Nanobody substitutions against the head decoration protein D

An aspartate in a loop of the target sits at the centre of this site, with a second aspartate and small nonpolar residues nearby. The target is bacteriophage lambda head decoration protein D from Desulfoluna, possibly one domain of it, and the binder is a 125-residue nanobody. All structures and outcomes here are computed predictions, not laboratory measurements.

Target sequence: MQQMIKHGDVIKDRAFLGDHPVITMSGILKQGRAYVAGEVLGQVTADKKLTGLAPAASDGTQAAMAILAGDVDATASDEPCVIVAHAEAVAEGLVWPEGITAVQKAAAVAQLQAVGIYVK

Starting nanobody: QVQLQESGGGLVQPGGSLRLSCAASGLTLFTRNMGWFRQAPGKEREFVAMISWRGGSTDYADSVKGRFTISRDNGKNTVYLQMDSLKPEDTAVYYCAAGRASASTFRNPNFVDSWGQGTQVTVSS

This is the structural model for those sequences.
Amino acid sequence: MQQMIKHGDVIKDRAFLGDHPVITMSGILKQGRAYVAGEVLGQVTADKKLTGLAPAASDGTQAAMAILAGDVDATASDEPCVIVAHAEAVAEGLVWPEGITAVQKAAAVAQLQAVGIYVK
Amino acid sequence: QVQLQESGGGLVQPGGSLRLSCAASGLTLFTRNMGWFRQAPGKEREFVAMISWRGGSTDYADSVKGRFTISRDNGKNTVYLQMDSLKPEDTAVYYCAAGRASASTFRNPNFVDSWGQGTQVTVSS
């Protein structure tokens, strides 16, 4: 179905869509690999560039703070990207770093919620 | 993780046909698009075909469009590449590929997250 919205359906009460509209921002993905939409990202504190969440790191990237909005190939160079900064996110659509434990994932979900990204 | 195993390669004359199979296993397979790349000696690996896992959408490299058909069997977790009207330039190692990238970016091998070991296709008189 598409949607529950056909001719005649009206989205009347947008307050029930969630407390946070989708906010996107620009960022820079650090050179190293290709990234896909839905990846959970951390930020290097020193230069504010984005990488994949790295739960064992100490450079800032251990803290989840954004979700990548579109595919970006940063294999050869740093690349501009669009991130989701505030939104509701669907858990099944998120892309996590390889090897992440359930405990680390739960911590990252809490971190995302603290910055206004609500994982349902 | 996803494990991919190709089969069906071989030697065939120009104008002939082959059918490649890619058997896939792994808990995350159902979130990945599947496809085929090929690599001739001394050349870069190039995109051949892709099928989306959920929607049945397909994409083909221009050089194979109309001659190759990608399909899947949901019950067997297997993707097929039917190759008809084969030409010597189709000679290559064919690799099964899986990845989460969108259909438009799957063509870039940097977005592939799982590769098979490859199967040789040789088209020769």

Numbering is sequential along each chain and follows no antibody scheme. The starting design meets the target through CDR3. Its Ser102 and Thr105 hydrogen-bond to the central target residue, Asp71, and its Asn108 and Asn110 to target Asp73. Binder Phe111 lies against target Ala34, Val36 and residues 71 to 73, and binder Arg100 against target Val95. All substitutions are in the binder, and each mutant is built on and compared with the reference, the best design so far.

The first mutant combines Ser104→Glu and Thr105→Tyr in CDR3. Ser104 has no stable contact, while Thr105 bonds to and rests on target Asp71. This yields a binder predicted to grip less firmly than the reference, and it has no reliable pose. Added negative charge or a bulky ring near Asp71 could be responsible.

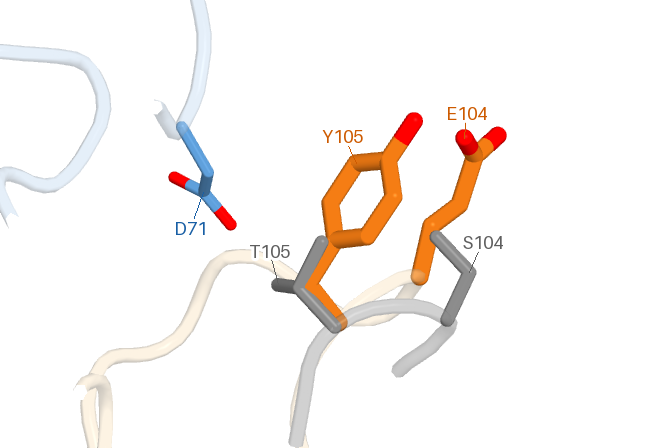
Ser104→Glu and Thr105→Tyr on the reference pose near target Asp71, with old side chains gray, new ones orange and target residues blue. The close-ups each come from a single predicted structure, whose polar contacts are dashed; the text goes by what most predictions agree on, which may be fewer bonds.

Ser102→Asp and Asp113→His change two CDR3 residues, the first hydrogen-bonded to target Asp71 and the second without lasting contact. The binder is likely far looser than the reference. Its placement is uncertain, plausibly because Asp102 sets one carboxylate against another.

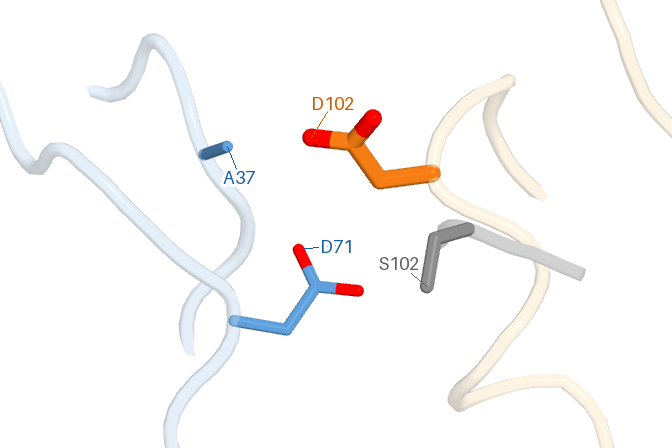
Ser102→Asp on the reference pose, with target Ala37 and Asp71.

Ser104→Lys puts a positive charge at a position with no stable contact. With it, the binder appears in the model to bind about as tightly, and the reference stays. Lys104 finds no partner either, and binder Asn110 stops packing against target Thr75.

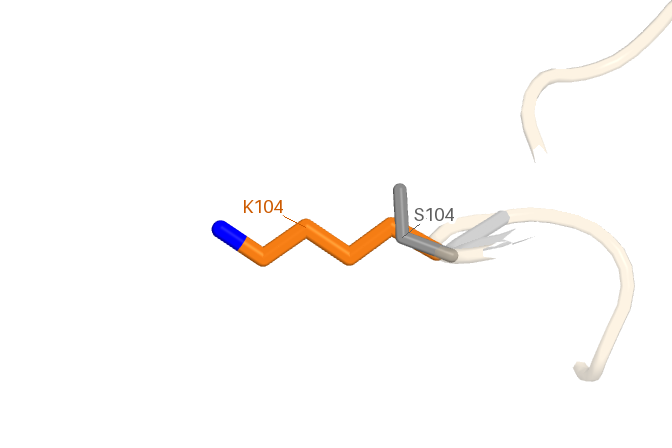
Ser104→Lys, with no target residue near enough to draw.

Leu29→Lys and Phe30→Leu replace two CDR1 residues that make no consistent contact. The pair likely wins on predicted binding and becomes the reference. The pose shifts, but neither new residue holds a contact, so the gain has no direct explanation.

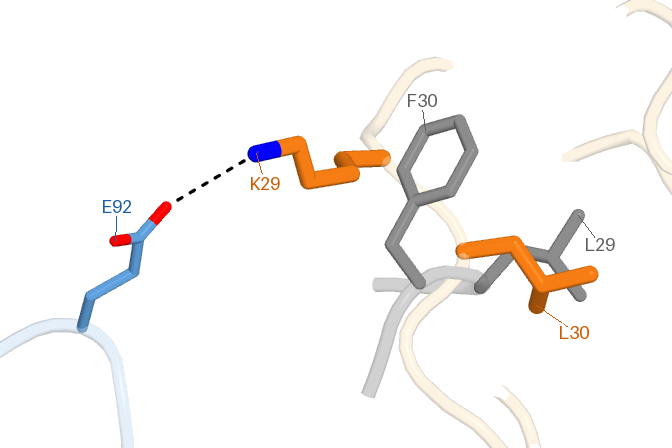
Leu29→Lys and Phe30→Leu near target Glu92, with the earlier binder overlaid on the new pose.

Asn110→Arg replaces a CDR3 residue that hydrogen-bonds to target Asp73 and lies against Asp73 and Thr75. It yields a binder predicted to grip far less firmly, with no dependable pose. Arginine complements the charge of Asp73 but is probably too long for the space the short amide occupies.

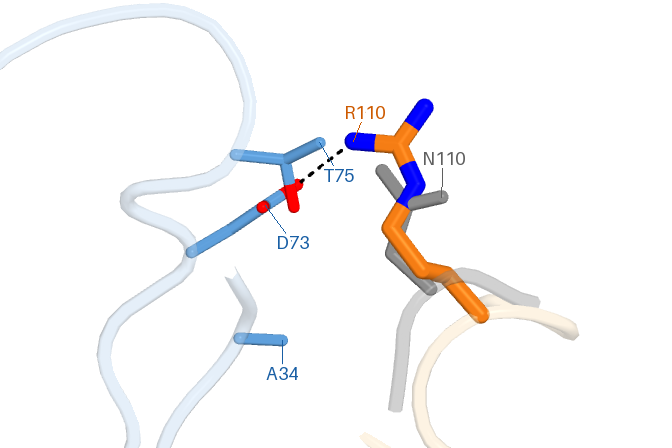
Asn110→Arg with target Ala34, Asp73 and Thr75.

Thr105→Tyr, at the contact with target Asp71, is next paired with Val112→Tyr, at a CDR3 position without stable contact. Predicted binding is far looser, and no pose is well defined. Either ring could disturb the loop, though Tyr105 is shared with the first mutant.

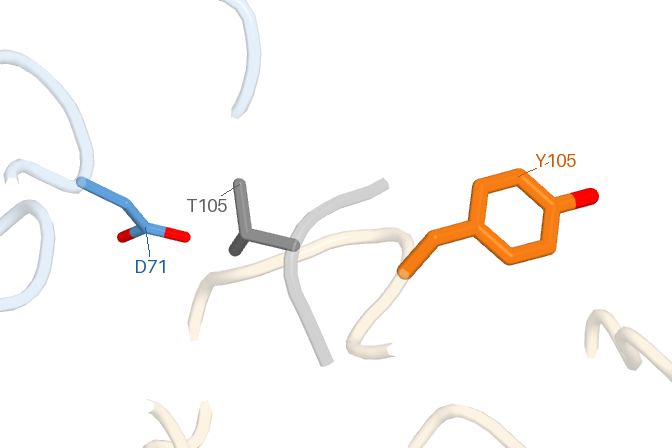
Thr105→Tyr on the reference pose, with target Asp71.

Arg100→Trp and Phe111→Tyr alter the residue resting on target Val95 and the ring against target Ala34, Asp71, Val72 and Asp73. The modelled binder appears to bind much less tightly. It has no settled position, perhaps because the indole or the added hydroxyl lacks room.

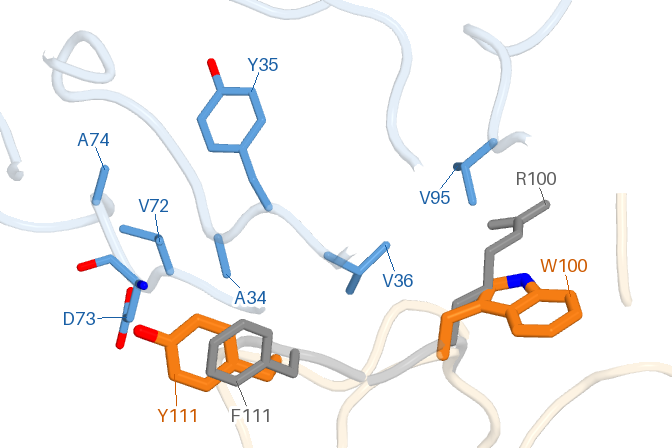
Arg100→Trp and Phe111→Tyr on the reference pose, with target residues including Ala34, Val36, Asp73 and Val95.

Lys29→Phe changes a residue without stable contact, and Arg100→Ser shortens the one on target Val95. The pair likely loses on predicted binding. The binder adopts a different pose in which neither residue engages the target. Serine may be too short to reach, although losing the CDR1 charge could also matter.

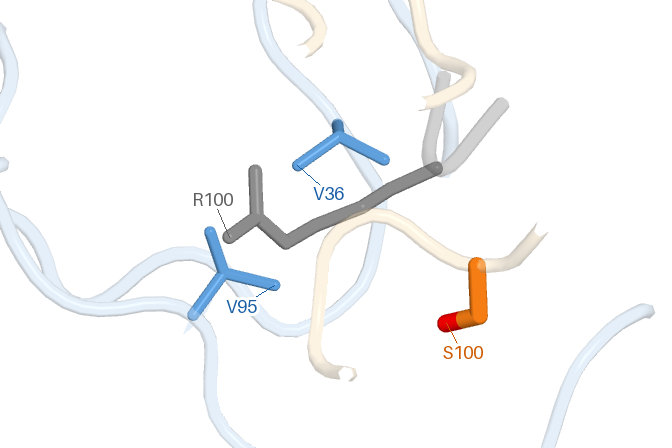
Arg100→Ser with target Val36 and Val95.

Lys29→Glu reverses that unpaired CDR1 charge, and Thr105→Tyr again replaces a partner of target Asp71. This yields a binder expected to grip far less firmly, with no credible pose. Tyr105 is again suspect, but a glutamate may also suit this acidic site poorly.

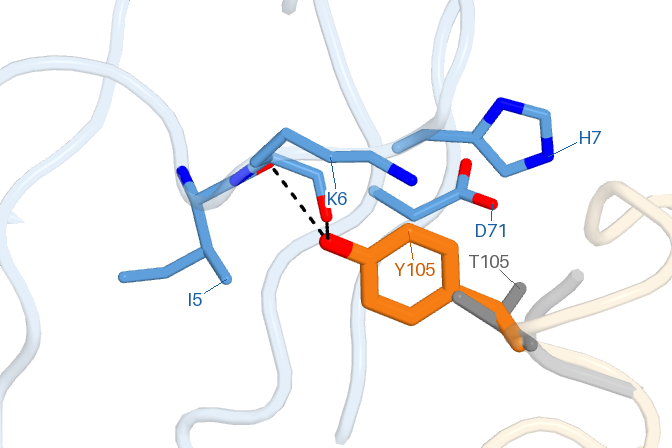
Thr105→Tyr with target Ile5, Lys6, His7 and Asp71.

Arg100→Lys and Phe111→Leu keep the charge beside target Val95 and the nonpolar character against target Ala34 and residues 71 to 73. The prediction is for a far looser binder. The pose becomes unreliable, possibly because leucine cannot reproduce the flat face of the ring, though Lys100 may contribute.

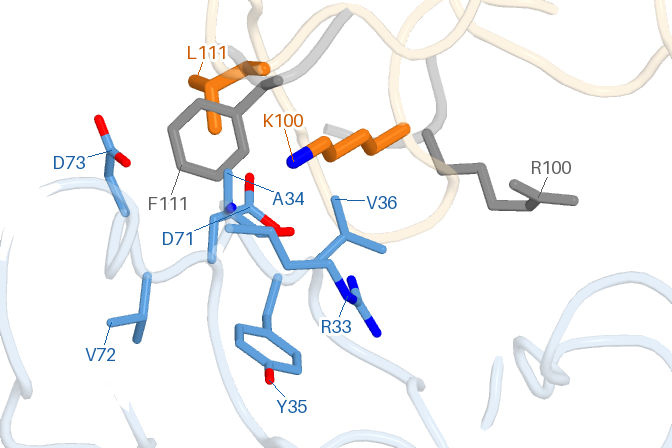
Arg100→Lys and Phe111→Leu on the reference pose, with target residues including Ala34, Val36, Asp71 and Asp73.

Ala101→Gly trims a CDR3 residue that only grazes target Val36 and Asp71, and Phe111→Tyr adds a hydroxyl to the ring on the neighbouring patch. The binder appears, by computation, to bind far less tightly and cannot be placed with confidence. Glycine may loosen the loop, or the hydroxyl may fit badly.

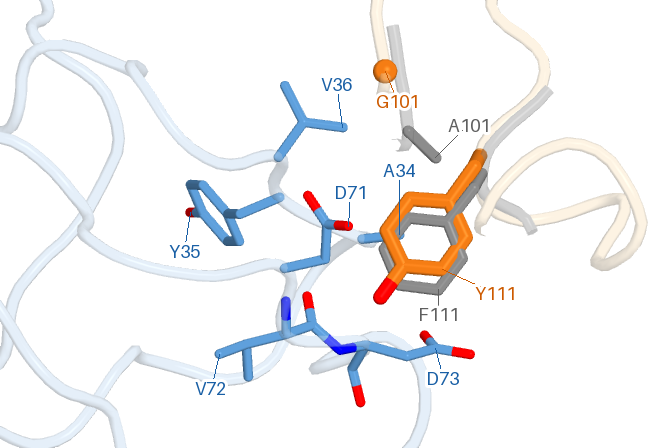
Ala101→Gly and Phe111→Tyr with target Ala34 to Val36 and Asp71 to Asp73.

Ala101→Val and Phe111→Ser enlarge the lightly touching residue and remove the well-packed ring. The pair likely loses by a wide margin on predicted binding. No clear pose emerges, and the loss of the ring's nonpolar surface is the more obvious candidate.

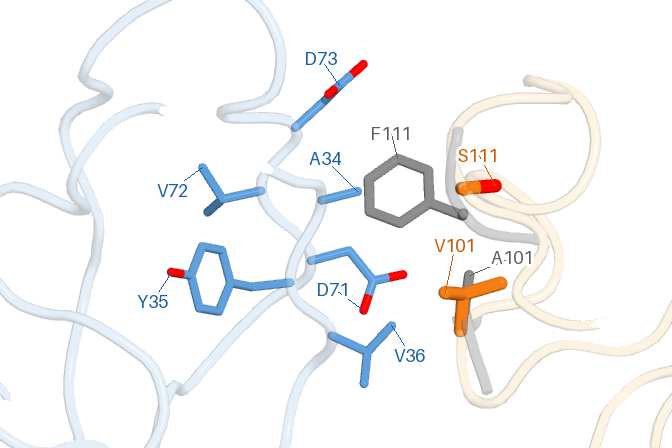
Ala101→Val and Phe111→Ser on the reference pose, with target Ala34 to Val36 and Asp71 to Asp73.

Arg100→Tyr and Phe111→Tyr place phenols at the contacts with target Val95 and the patch around Val72. They yield a binder predicted to grip far less firmly, again without a trustworthy pose. Every mutant with Tyr111 fares this way, suggesting that the hydroxyl is unwelcome, but each carries a second substitution.

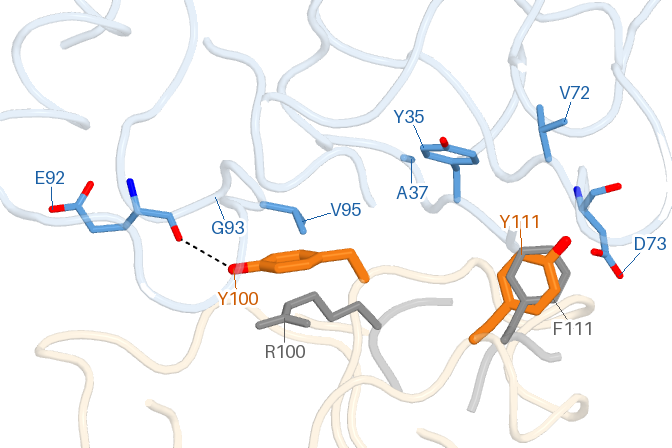
Arg100→Tyr and Phe111→Tyr with target residues including Tyr35, Val72, Asp73 and Val95.

Leu30→Tyr, at a CDR1 position without lasting contact, accompanies Thr105→Tyr at target Asp71. The binder is likely far looser in the model, and its pose is unresolved. Tyr105 now accompanies a predicted loss with four different partners, which implicates it without isolating it.

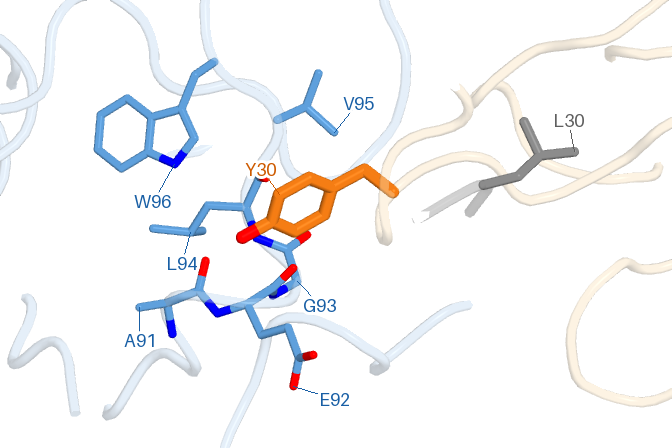
Leu30→Tyr on the reference pose, with target Ala91 to Trp96.

Thr105→Met, made alone, removes the hydroxyl that bonds to target Asp71. The modelled binder appears to bind more tightly and becomes the reference. Met105 still rests on Asp71, without the hydrogen bond. The pose shifts so that binder Leu30 meets target Gly93 and Val95, binder Arg32 meets target Asp13, and binder Arg100 loses its packing on Val95. A flexible chain may permit this engagement of CDR1 where a rigid tyrosine ring does not.

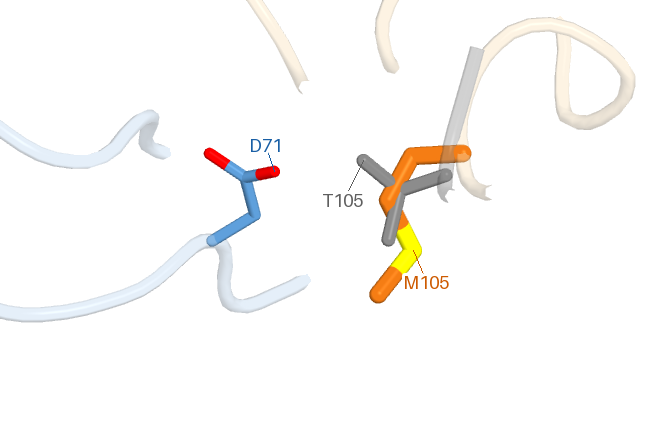
Thr105→Met with target Asp71.

Arg100→Trp, also made alone, replaces a residue that now only brushes target Val36 and Val95. It likely loses heavily on predicted binding, and no reliable pose remains. Even this light contact seems to leave no room for a large ring, or else the positive charge matters.

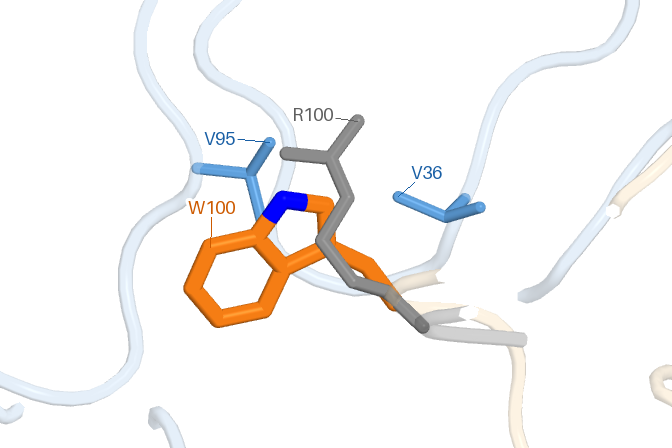
Arg100→Trp with target Val36 and Val95.

Arg32→Lys changes the CDR1 residue that packs and forms a salt bridge with target Asp13, and Asp113→His changes one without stable contact. This yields a binder predicted to grip more firmly, which becomes the reference. Lys32 keeps the salt bridge without the packing, and His113 lightly touches target Glu98. Removing a negative charge near Glu98 may help, though neither substitution is isolated. The result also points to Asp102 as the likelier problem in the earlier mutant with His113.

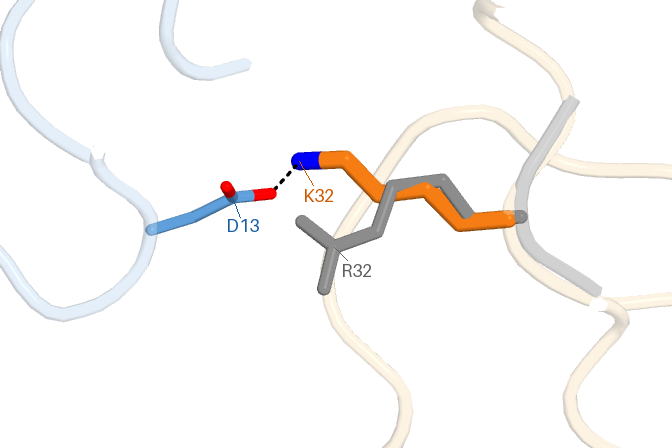
Arg32→Lys with target Asp13.

The best design overall carries Leu29→Lys, Phe30→Leu, Arg32→Lys, Thr105→Met and Asp113→His. It is predicted to bind far better than the starting design, with moderate confidence in the interface. In this model binder Lys29 forms a salt bridge with Glu92 in a target helix, Arg100 lies on target Val36, and Ala101 on target Asp71.

Final nanobody: QVQLQESGGGLVQPGGSLRLSCAASGLTKLTKNMGWFRQAPGKEREFVAMISWRGGSTDYADSVKGRFTISRDNGKNTVYLQMDSLKPEDTAVYYCAAGRASASMFRNPNFVHSWGQGTQVTVSS

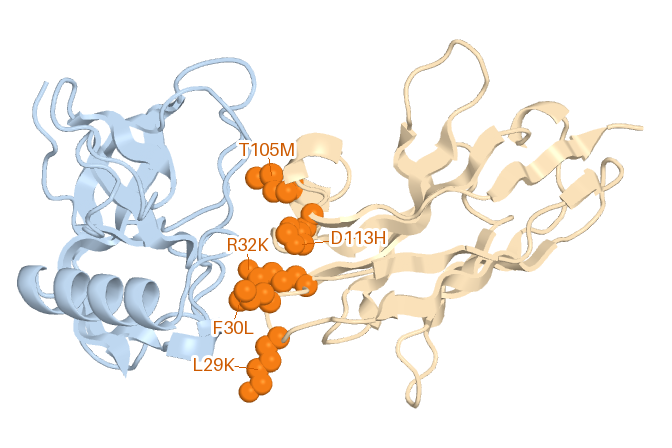
The final complex, with the target pale blue, the binder pale orange and side chains that differ from the start as orange spheres.

The predictions favor a binder that meets target Asp71 and Asp73 with short, neutral hydrogen-bonding residues: Ser102, Asn108 and Asn110. They favor a flexible methionine at binder position 105, phenylalanine at 111 against target Ala34 and residues 71 to 73, and arginine at 100 beside target Val36. In CDR1 they favor lysines at 29 and 32, facing target Glu92 and Asp13, with Leu30 on target Gly93 and Val95. They disfavor arginine at binder position 110 and tryptophan at 100. On the weaker evidence of paired substitutions, they also disfavor tyrosine at 105, replacing Phe111, and adding acidic residues near this already acidic site.